User: The target is a lipocalin-like domain-containing protein from Nectriaceae, possibly just one domain of it, and the binder is a nanobody.

Target sequence: MAAPAEKTITDFSGKWLLNKNLSDSSEPILALQGIGYLTRKGIGLASITIDVNQYNAPPKPPNTSTDVFTHVDITQTASGLSSTQENRCLDFEEREHSDWLFGAVKGRSRFITLDEVEDDFLKEGWLVEGEGKFIQSIAESVDNGWVATQIWGFEEIKGERRYVRHIVVTKGDKRVTAKLIYDYQG

Starting nanobody: QVQLVESGGGLVQAGGSLRLSCAASGFTLKNDLAWWYRQAPGKEREWVAAILSLGNATWYADSVKGRFTISRDNAKNTVYLQMNSLKPEDTAVYYCNVQQAIGLDDYDDYWGQGTQVTVSA

Computed backbone of the complex, before any changes:
């Protein structure tokens, strides 16, 4: 399943399945993020789904603005393993959260245009739709020294429109990348 | 002295059941990913089931999903494969494999010698 035309970066609520045949391997980015061999093998065997709930509301603390911001609440499930929650407010305010996989992480997210993206891997290959918006997600490990920067959007993959994440992980002098491609489930 | 020993194979009629055991000796099953593989004559060895060390996460090949169940008993240092609704195409030598983590990117890789399963029509 291709992404329906009505699913856009400003409204992509629904269930999405990682298409491992179309995607890059997650092994190099997970390894740089300090994820151990056994957990990486388990993730490699698992079906990875995300359940996205996107909505508009006032921001969460610490942001005290009365403006309305986009929120993207994501439940990511790896079959046979625990799930994670990624509740994002697109106000680019830094918030700390922890999960079983990555430990303590400081995250921030916003809408962005490709002109504002510096990394070539993050900016290339996209379908530019609507107002030319994408979602930028930045996650910095509190304890482990890596930074993961992602751009989320839509791409034409083998003739079909698909939800895609471009991911760059850096740690010290090391940089690894992955493109993750998703199937719409409903 | 380190070894995996499979047992429980044999001849069974189609529709029958067998339970394979894989007993580890010389090391303790912990921090590992255990697998069952099978190899039919003239074919490549293929995985059929996997279980992560805490016993909560399991995975199966499509050809056996719903018929086979992998499990482990850490107190007995043993991994099991319960095979139900057996078919002639399940006929193979079944191998136990344990990949035990010894670092972030390193693991020990242990293989058993195999046990024959023959499913008659």

Where is the site?

Reply: It covers the target's largely helical stretch from A31 to A46, the loop and strand residues S79 to S82, and W100. All three CDRs reach it, as does framework W47. Numbering is sequential along each chain, rather than following an antibody scheme. Every structure and change in binding here comes from computation, not laboratory measurement.

User: What does N31P+D32K do in CDR1?

Reply: Computed binding goes down. Both original residues only graze target L38, yet the mutant has no reliable placement, so those contacts explain little. Proline's rigidity or the reversed charge might disturb the loop.

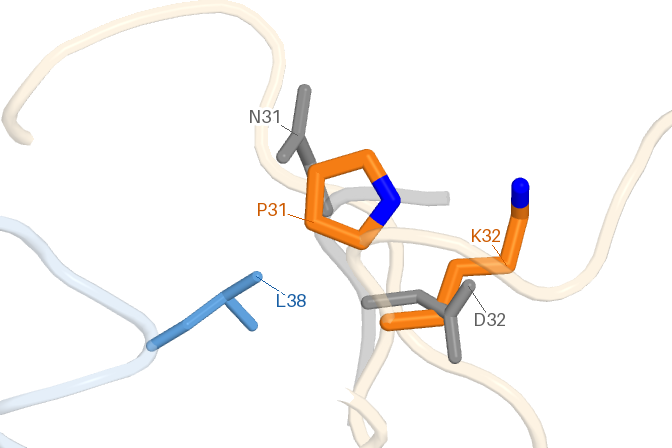
N31P+D32K beside target L38, with old side chains gray, new ones orange and target residues blue. Each close-up shows one of several predicted models, with close polar atoms joined by dashes; the text counts only contacts that most of the models share.

User: What about Q99E+L104Q in CDR3?

Reply: The pair is predicted to boost binding and becomes the best design so far. The main contacts persist: binder 99 hydrogen-bonds to and rests against target Y37, while 104 lies against target G34 and pairs its backbone with Y37's. In this design E99 also forms a salt bridge with target K41, and Q104 hydrogen-bonds to the backbone of target A31. Either might help.

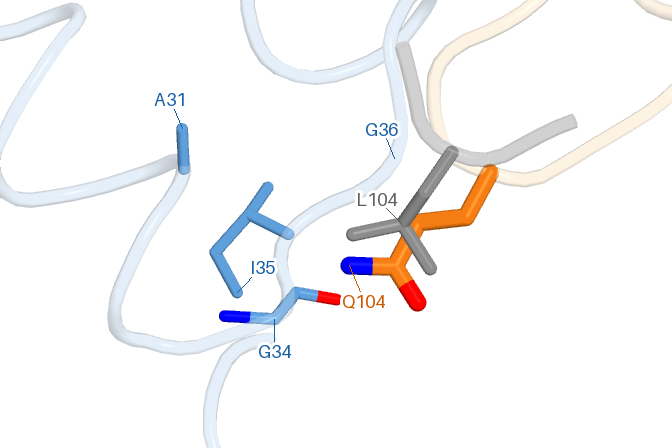
L104Q with target A31, G34, I35 and G36.

User: And adding G55F in CDR2?

Reply: That brings a predicted gain, and F55 is carried forward. Glycine has no lasting contact with the target, whereas phenylalanine settles against target L81, S82 and W100. The ring probably helps by covering nonpolar surface that glycine cannot reach.

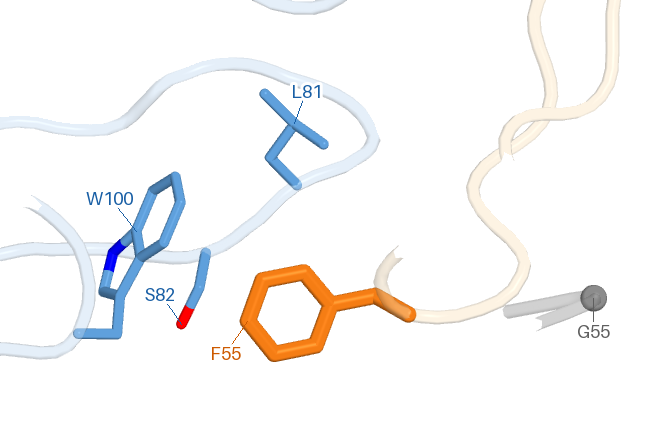
G55F near target L81, S82 and W100, with the old binder laid onto the new pose.

User: How does L52I fare in the same loop?

Reply: It is predicted to bind worse, so L52 stays. Both isomers rest on target L38, but binder F55 now touches target T39 and leaves S82. Isoleucine branches closer to the backbone, which may nudge the loop and its ring into a poorer fit.

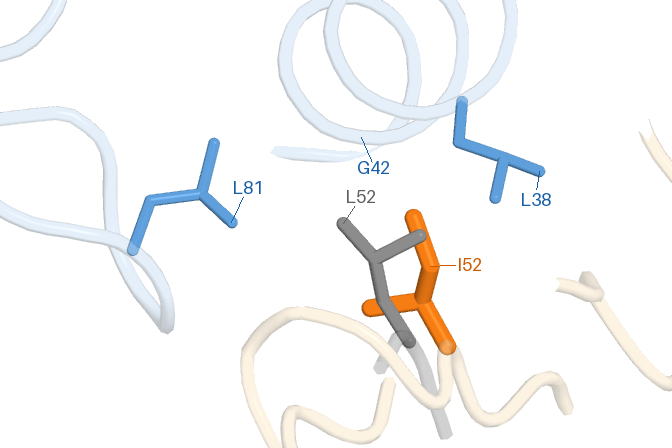
L52I with target L38, G42 and L81.

User: What happens with L33I+L54M+A57G, across CDR1 and CDR2?

Reply: Computed binding goes up, making this the best design so far. Binder 33 switches from target K41 to L38, a natural partner for isoleucine. G57 forms a backbone-to-backbone hydrogen bond with target G80, where alanine merely rests against it. Meanwhile M54 only skims target T39, giving up leucine's packing on T39 and W100, and binder E99 loses its salt bridge to target K41. The new contacts may outweigh these losses, but no single edit can take the credit.

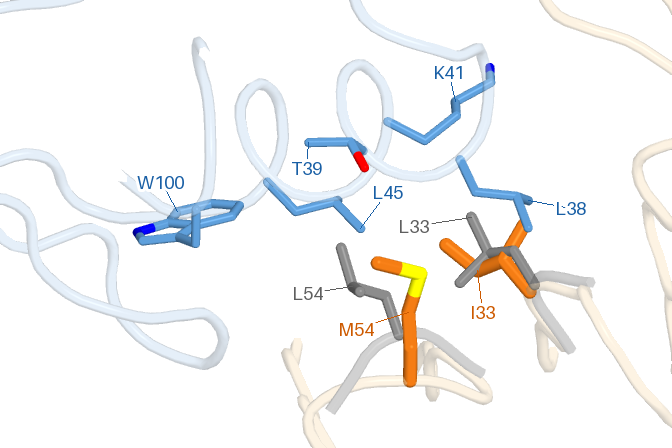
L33I+L54M with target L38, T39, K41, L45 and W100.

User: What about D32W+W59M+Q104T, one edit in each CDR?

Reply: The predicted loss is large, and the mutant cannot be placed with confidence. Binder D32 has little contact to lose, but Q104 touches target A31, G34 and Y37. Binder W59 spreads across target G42, L45, G80 and L81 and hydrogen-bonds to the backbone of S79. Removing that broad ring is a plausible cause, though the three edits are confounded.

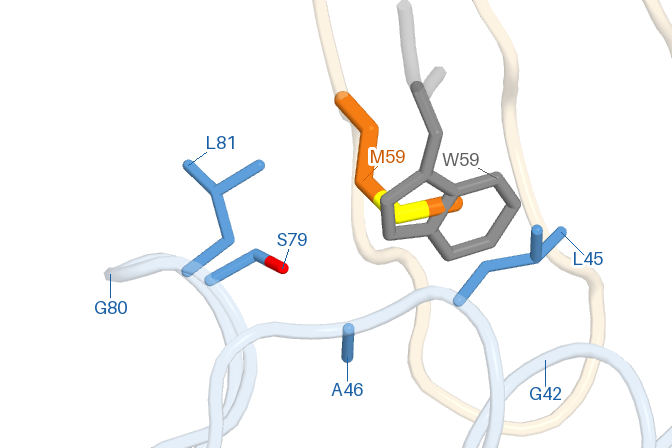
W59M with target G42, L45, A46, S79, G80 and L81.

User: And W59T alone?

Reply: Computed binding falls steeply, again with no dependable pose. This isolates binder 59. Glycines leave the target's backbone exposed to a flat ring, and threonine is presumably too small to span the gap between the target's helix and its S79 loop as tryptophan does.

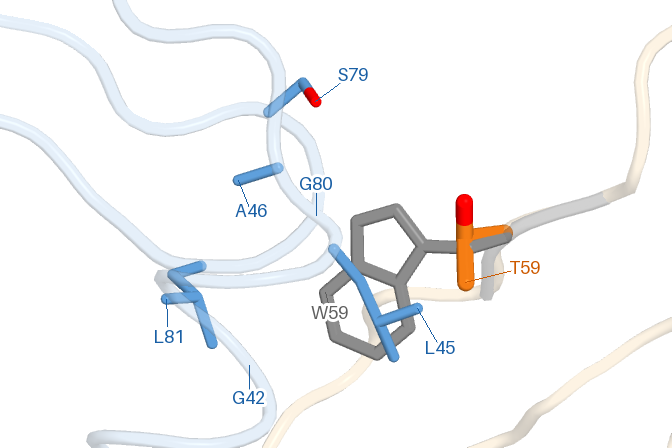
W59T near target G42, L45 and L81, with the mutant laid onto the earlier design's pose.

User: What does I33L+F55I+A101L do?

Reply: It is predicted to diminish binding greatly. Binder 33 returns from target L38 to K41, and I55 keeps target L81 and W100 but misses S82. In CDR3, L101 hardly reaches target L38, which the smaller alanine sits against, and Q104 loses its backbone bond to target Y37. Leucine may crowd CDR3 out of position, though the other edits could contribute.

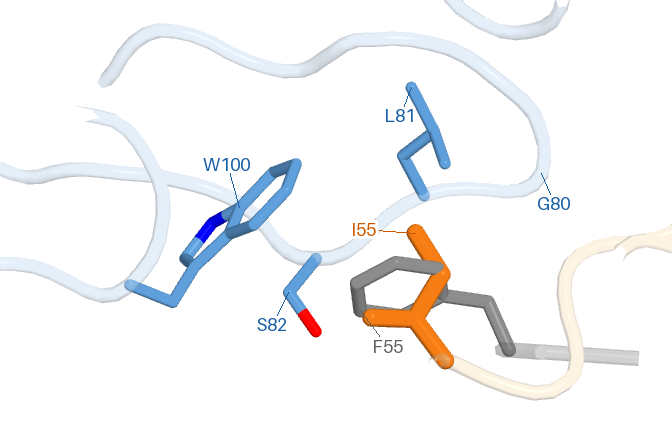
F55I with target G80, L81, S82 and W100.

User: How about M54L+F55G+E99H?

Reply: This mutant is predicted to bind worse. Binder H99 preserves the hydrogen bond and packing with target Y37. L54 loses methionine's faint touch on target T39, and G55 abandons target L81, S82 and W100. Given the earlier predicted gain from G55F alone, the missing ring is the likeliest cause.

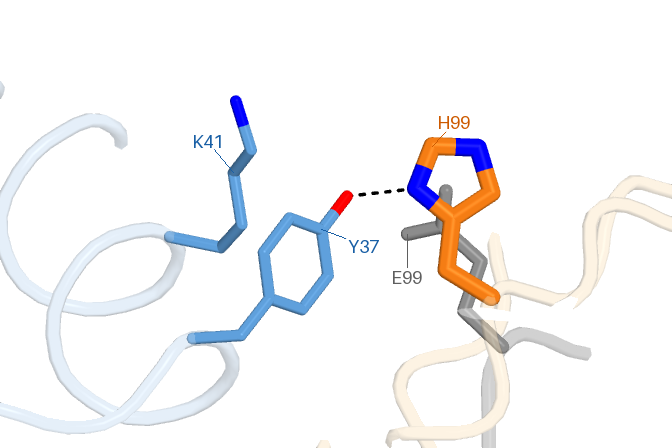
E99H with target Y37 and K41.

User: And F55L+G57S?

Reply: Computed binding goes down. Of the ring's three target partners, leucine retains only L81. Serine touches target G80 and hydrogen-bonds to its backbone, but glycine's backbone-to-backbone bond is gone. Reduced coverage, altered loop geometry or both could be responsible.

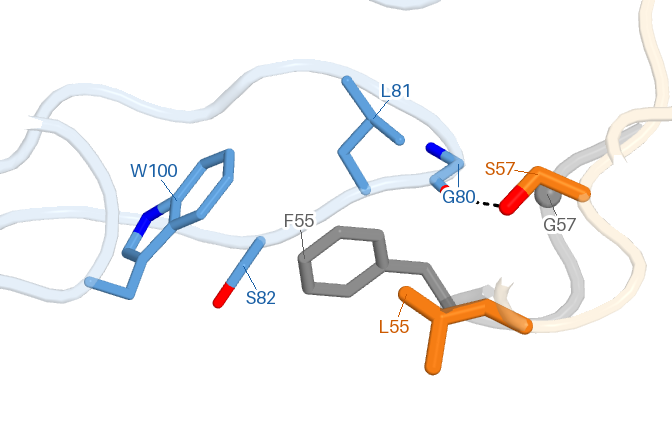
F55L+G57S with target G80, L81, S82 and W100.

User: What does I33Q do by itself?

Reply: It gives a large predicted loss, with no trustworthy placement on the target. Binder I33 lies against target L38, and a polar amide is probably a poor substitute beside that hydrocarbon side chain.

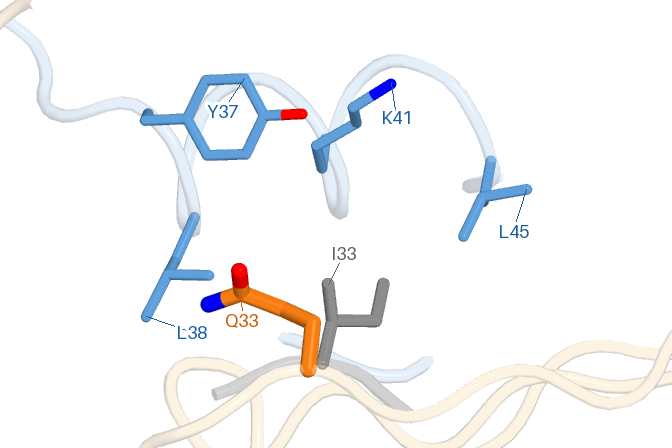
I33Q near target Y37, L38, K41 and L45, with the mutant laid onto the earlier design's pose.

User: What about F55K+E99L+Q104M?

Reply: Computed binding drops sharply. Binder K55 just brushes target W100 in place of the ring's broad contact. L99 cannot hydrogen-bond through its side chain and only grazes target Y37 and L38. M104 keeps its contact with target G34 and backbone bond to Y37, but loses the bond to A31. All three positions give something up, so their shares are unclear.

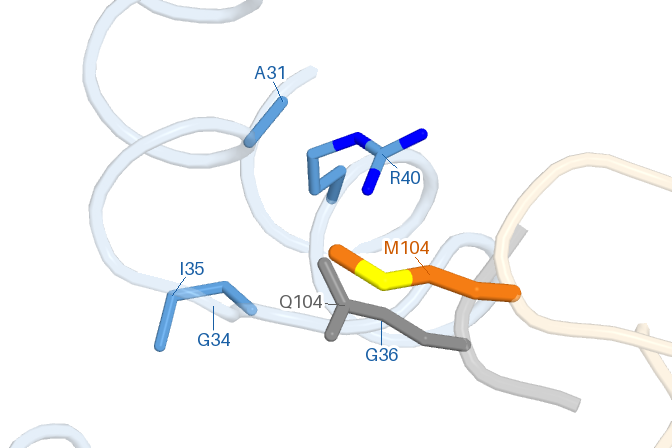
Q104M with target A31, G34, I35, G36 and R40.

User: And G57D?

Reply: It is predicted to bind far worse. Aspartate touches target G80, but the backbone bond disappears. The effect spreads: binder F55 leaves target L81 and W100, and binder W59 leaves G80. A charged side chain in this close approach seems to lever CDR2 away.

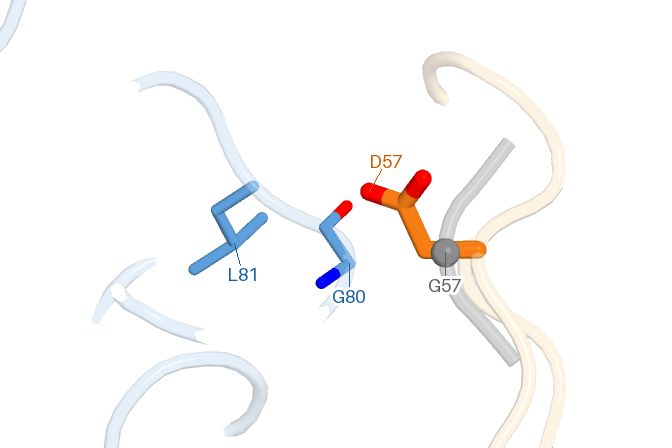
G57D with target G80 and L81.

User: How does M54Q compare?

Reply: Computed binding is essentially unchanged, and M54 stays. Methionine only skims target T39 and glutamine makes no persistent contact, so little seems to be at stake.

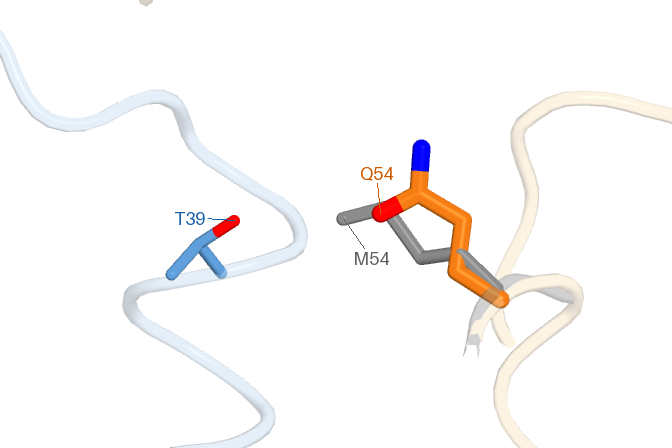
M54Q with target T39.

User: And M54F?

Reply: It is predicted to bind about the same and is not carried forward. Phenylalanine trades the light touch on target T39 for packing against L38. Binder I33, L52 and A101 already surround that leucine, so another partner may add little.

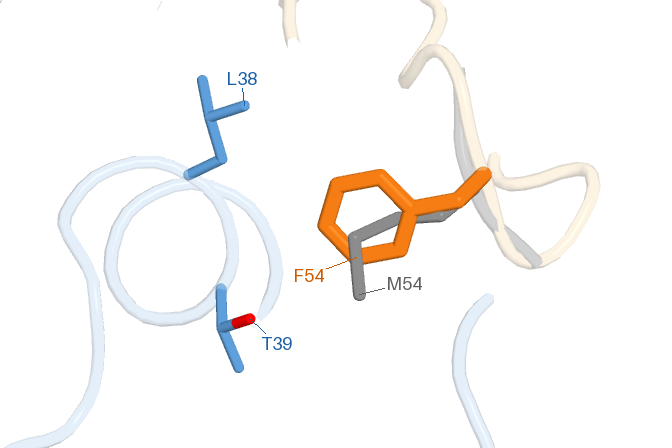
M54F with target L38 and T39.

User: What happens with I33E+Y107G?

Reply: The pair is predicted to diminish binding severely, and the nanobody sits differently. Binder E33 touches target G36 and L38 and hydrogen-bonds to T39 and the backbone of Y37 through T39. In CDR3, G107 scarcely meets target Y37, against which tyrosine packs. The new bonds belong to another pose and apparently do not compensate for losing isoleucine and the ring.

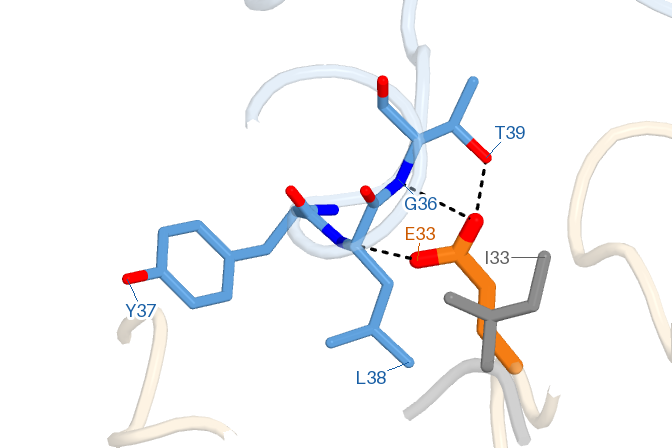
I33E near target G36, Y37, L38 and T39, with the old binder laid onto the new pose.

User: Which design is best overall?

Reply: The one carrying L33I+L54M+G55F+A57G+Q99E+L104Q. It is predicted to bind far better than the start, and its interface is modelled with confidence.

Its sequence: QVQLVESGGGLVQAGGSLRLSCAASGFTLKNDIAWWYRQAPGKEREWVAAILSMFNGTWYADSVKGRFTISRDNAKNTVYLQMNSLKPEDTAVYYCNVEQAIGQDDYDDYWGQGTQVTVSA

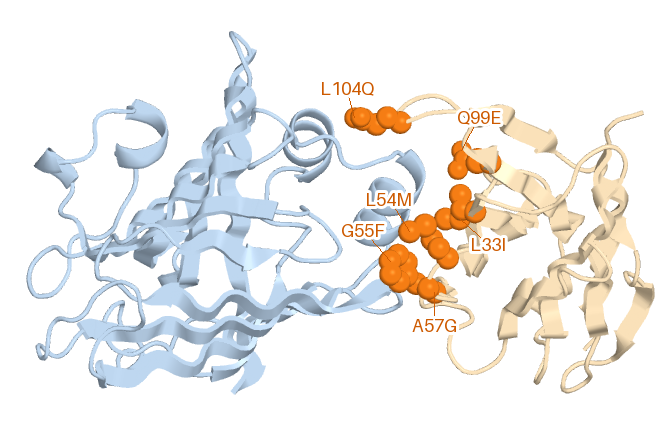
The final complex, with the target pale blue, the binder pale orange and side chains that differ from the start as orange spheres.

User: What does this target want from a binder?

Reply: The predictions favor an aromatic, glycine, aromatic arrangement in CDR2: F55 over target L81, S82 and W100, G57 against the backbone of target G80, and W59 bridging target G42 and L45 to the S79 loop. Single edits support each of these.

Around target L38 they favor nonpolar side chains of the proper shape: isoleucine at binder 33, leucine at 52 and, less certainly, a small alanine at 101. Binder W35 and W47 cover target L45, and D105 forms a salt bridge with target R40, though none of the three is varied.

Near target Y37, the best model uses a hydrogen-bonding side chain at binder 99, the backbone of Q104 and the ring of Y107, with evidence only from combined edits. Binder 54 tolerates methionine, glutamine or phenylalanine.

The predictions argue against replacing the rings at 55 and 59, putting aspartate at 57, swapping isoleucine into 52 or making 33 polar.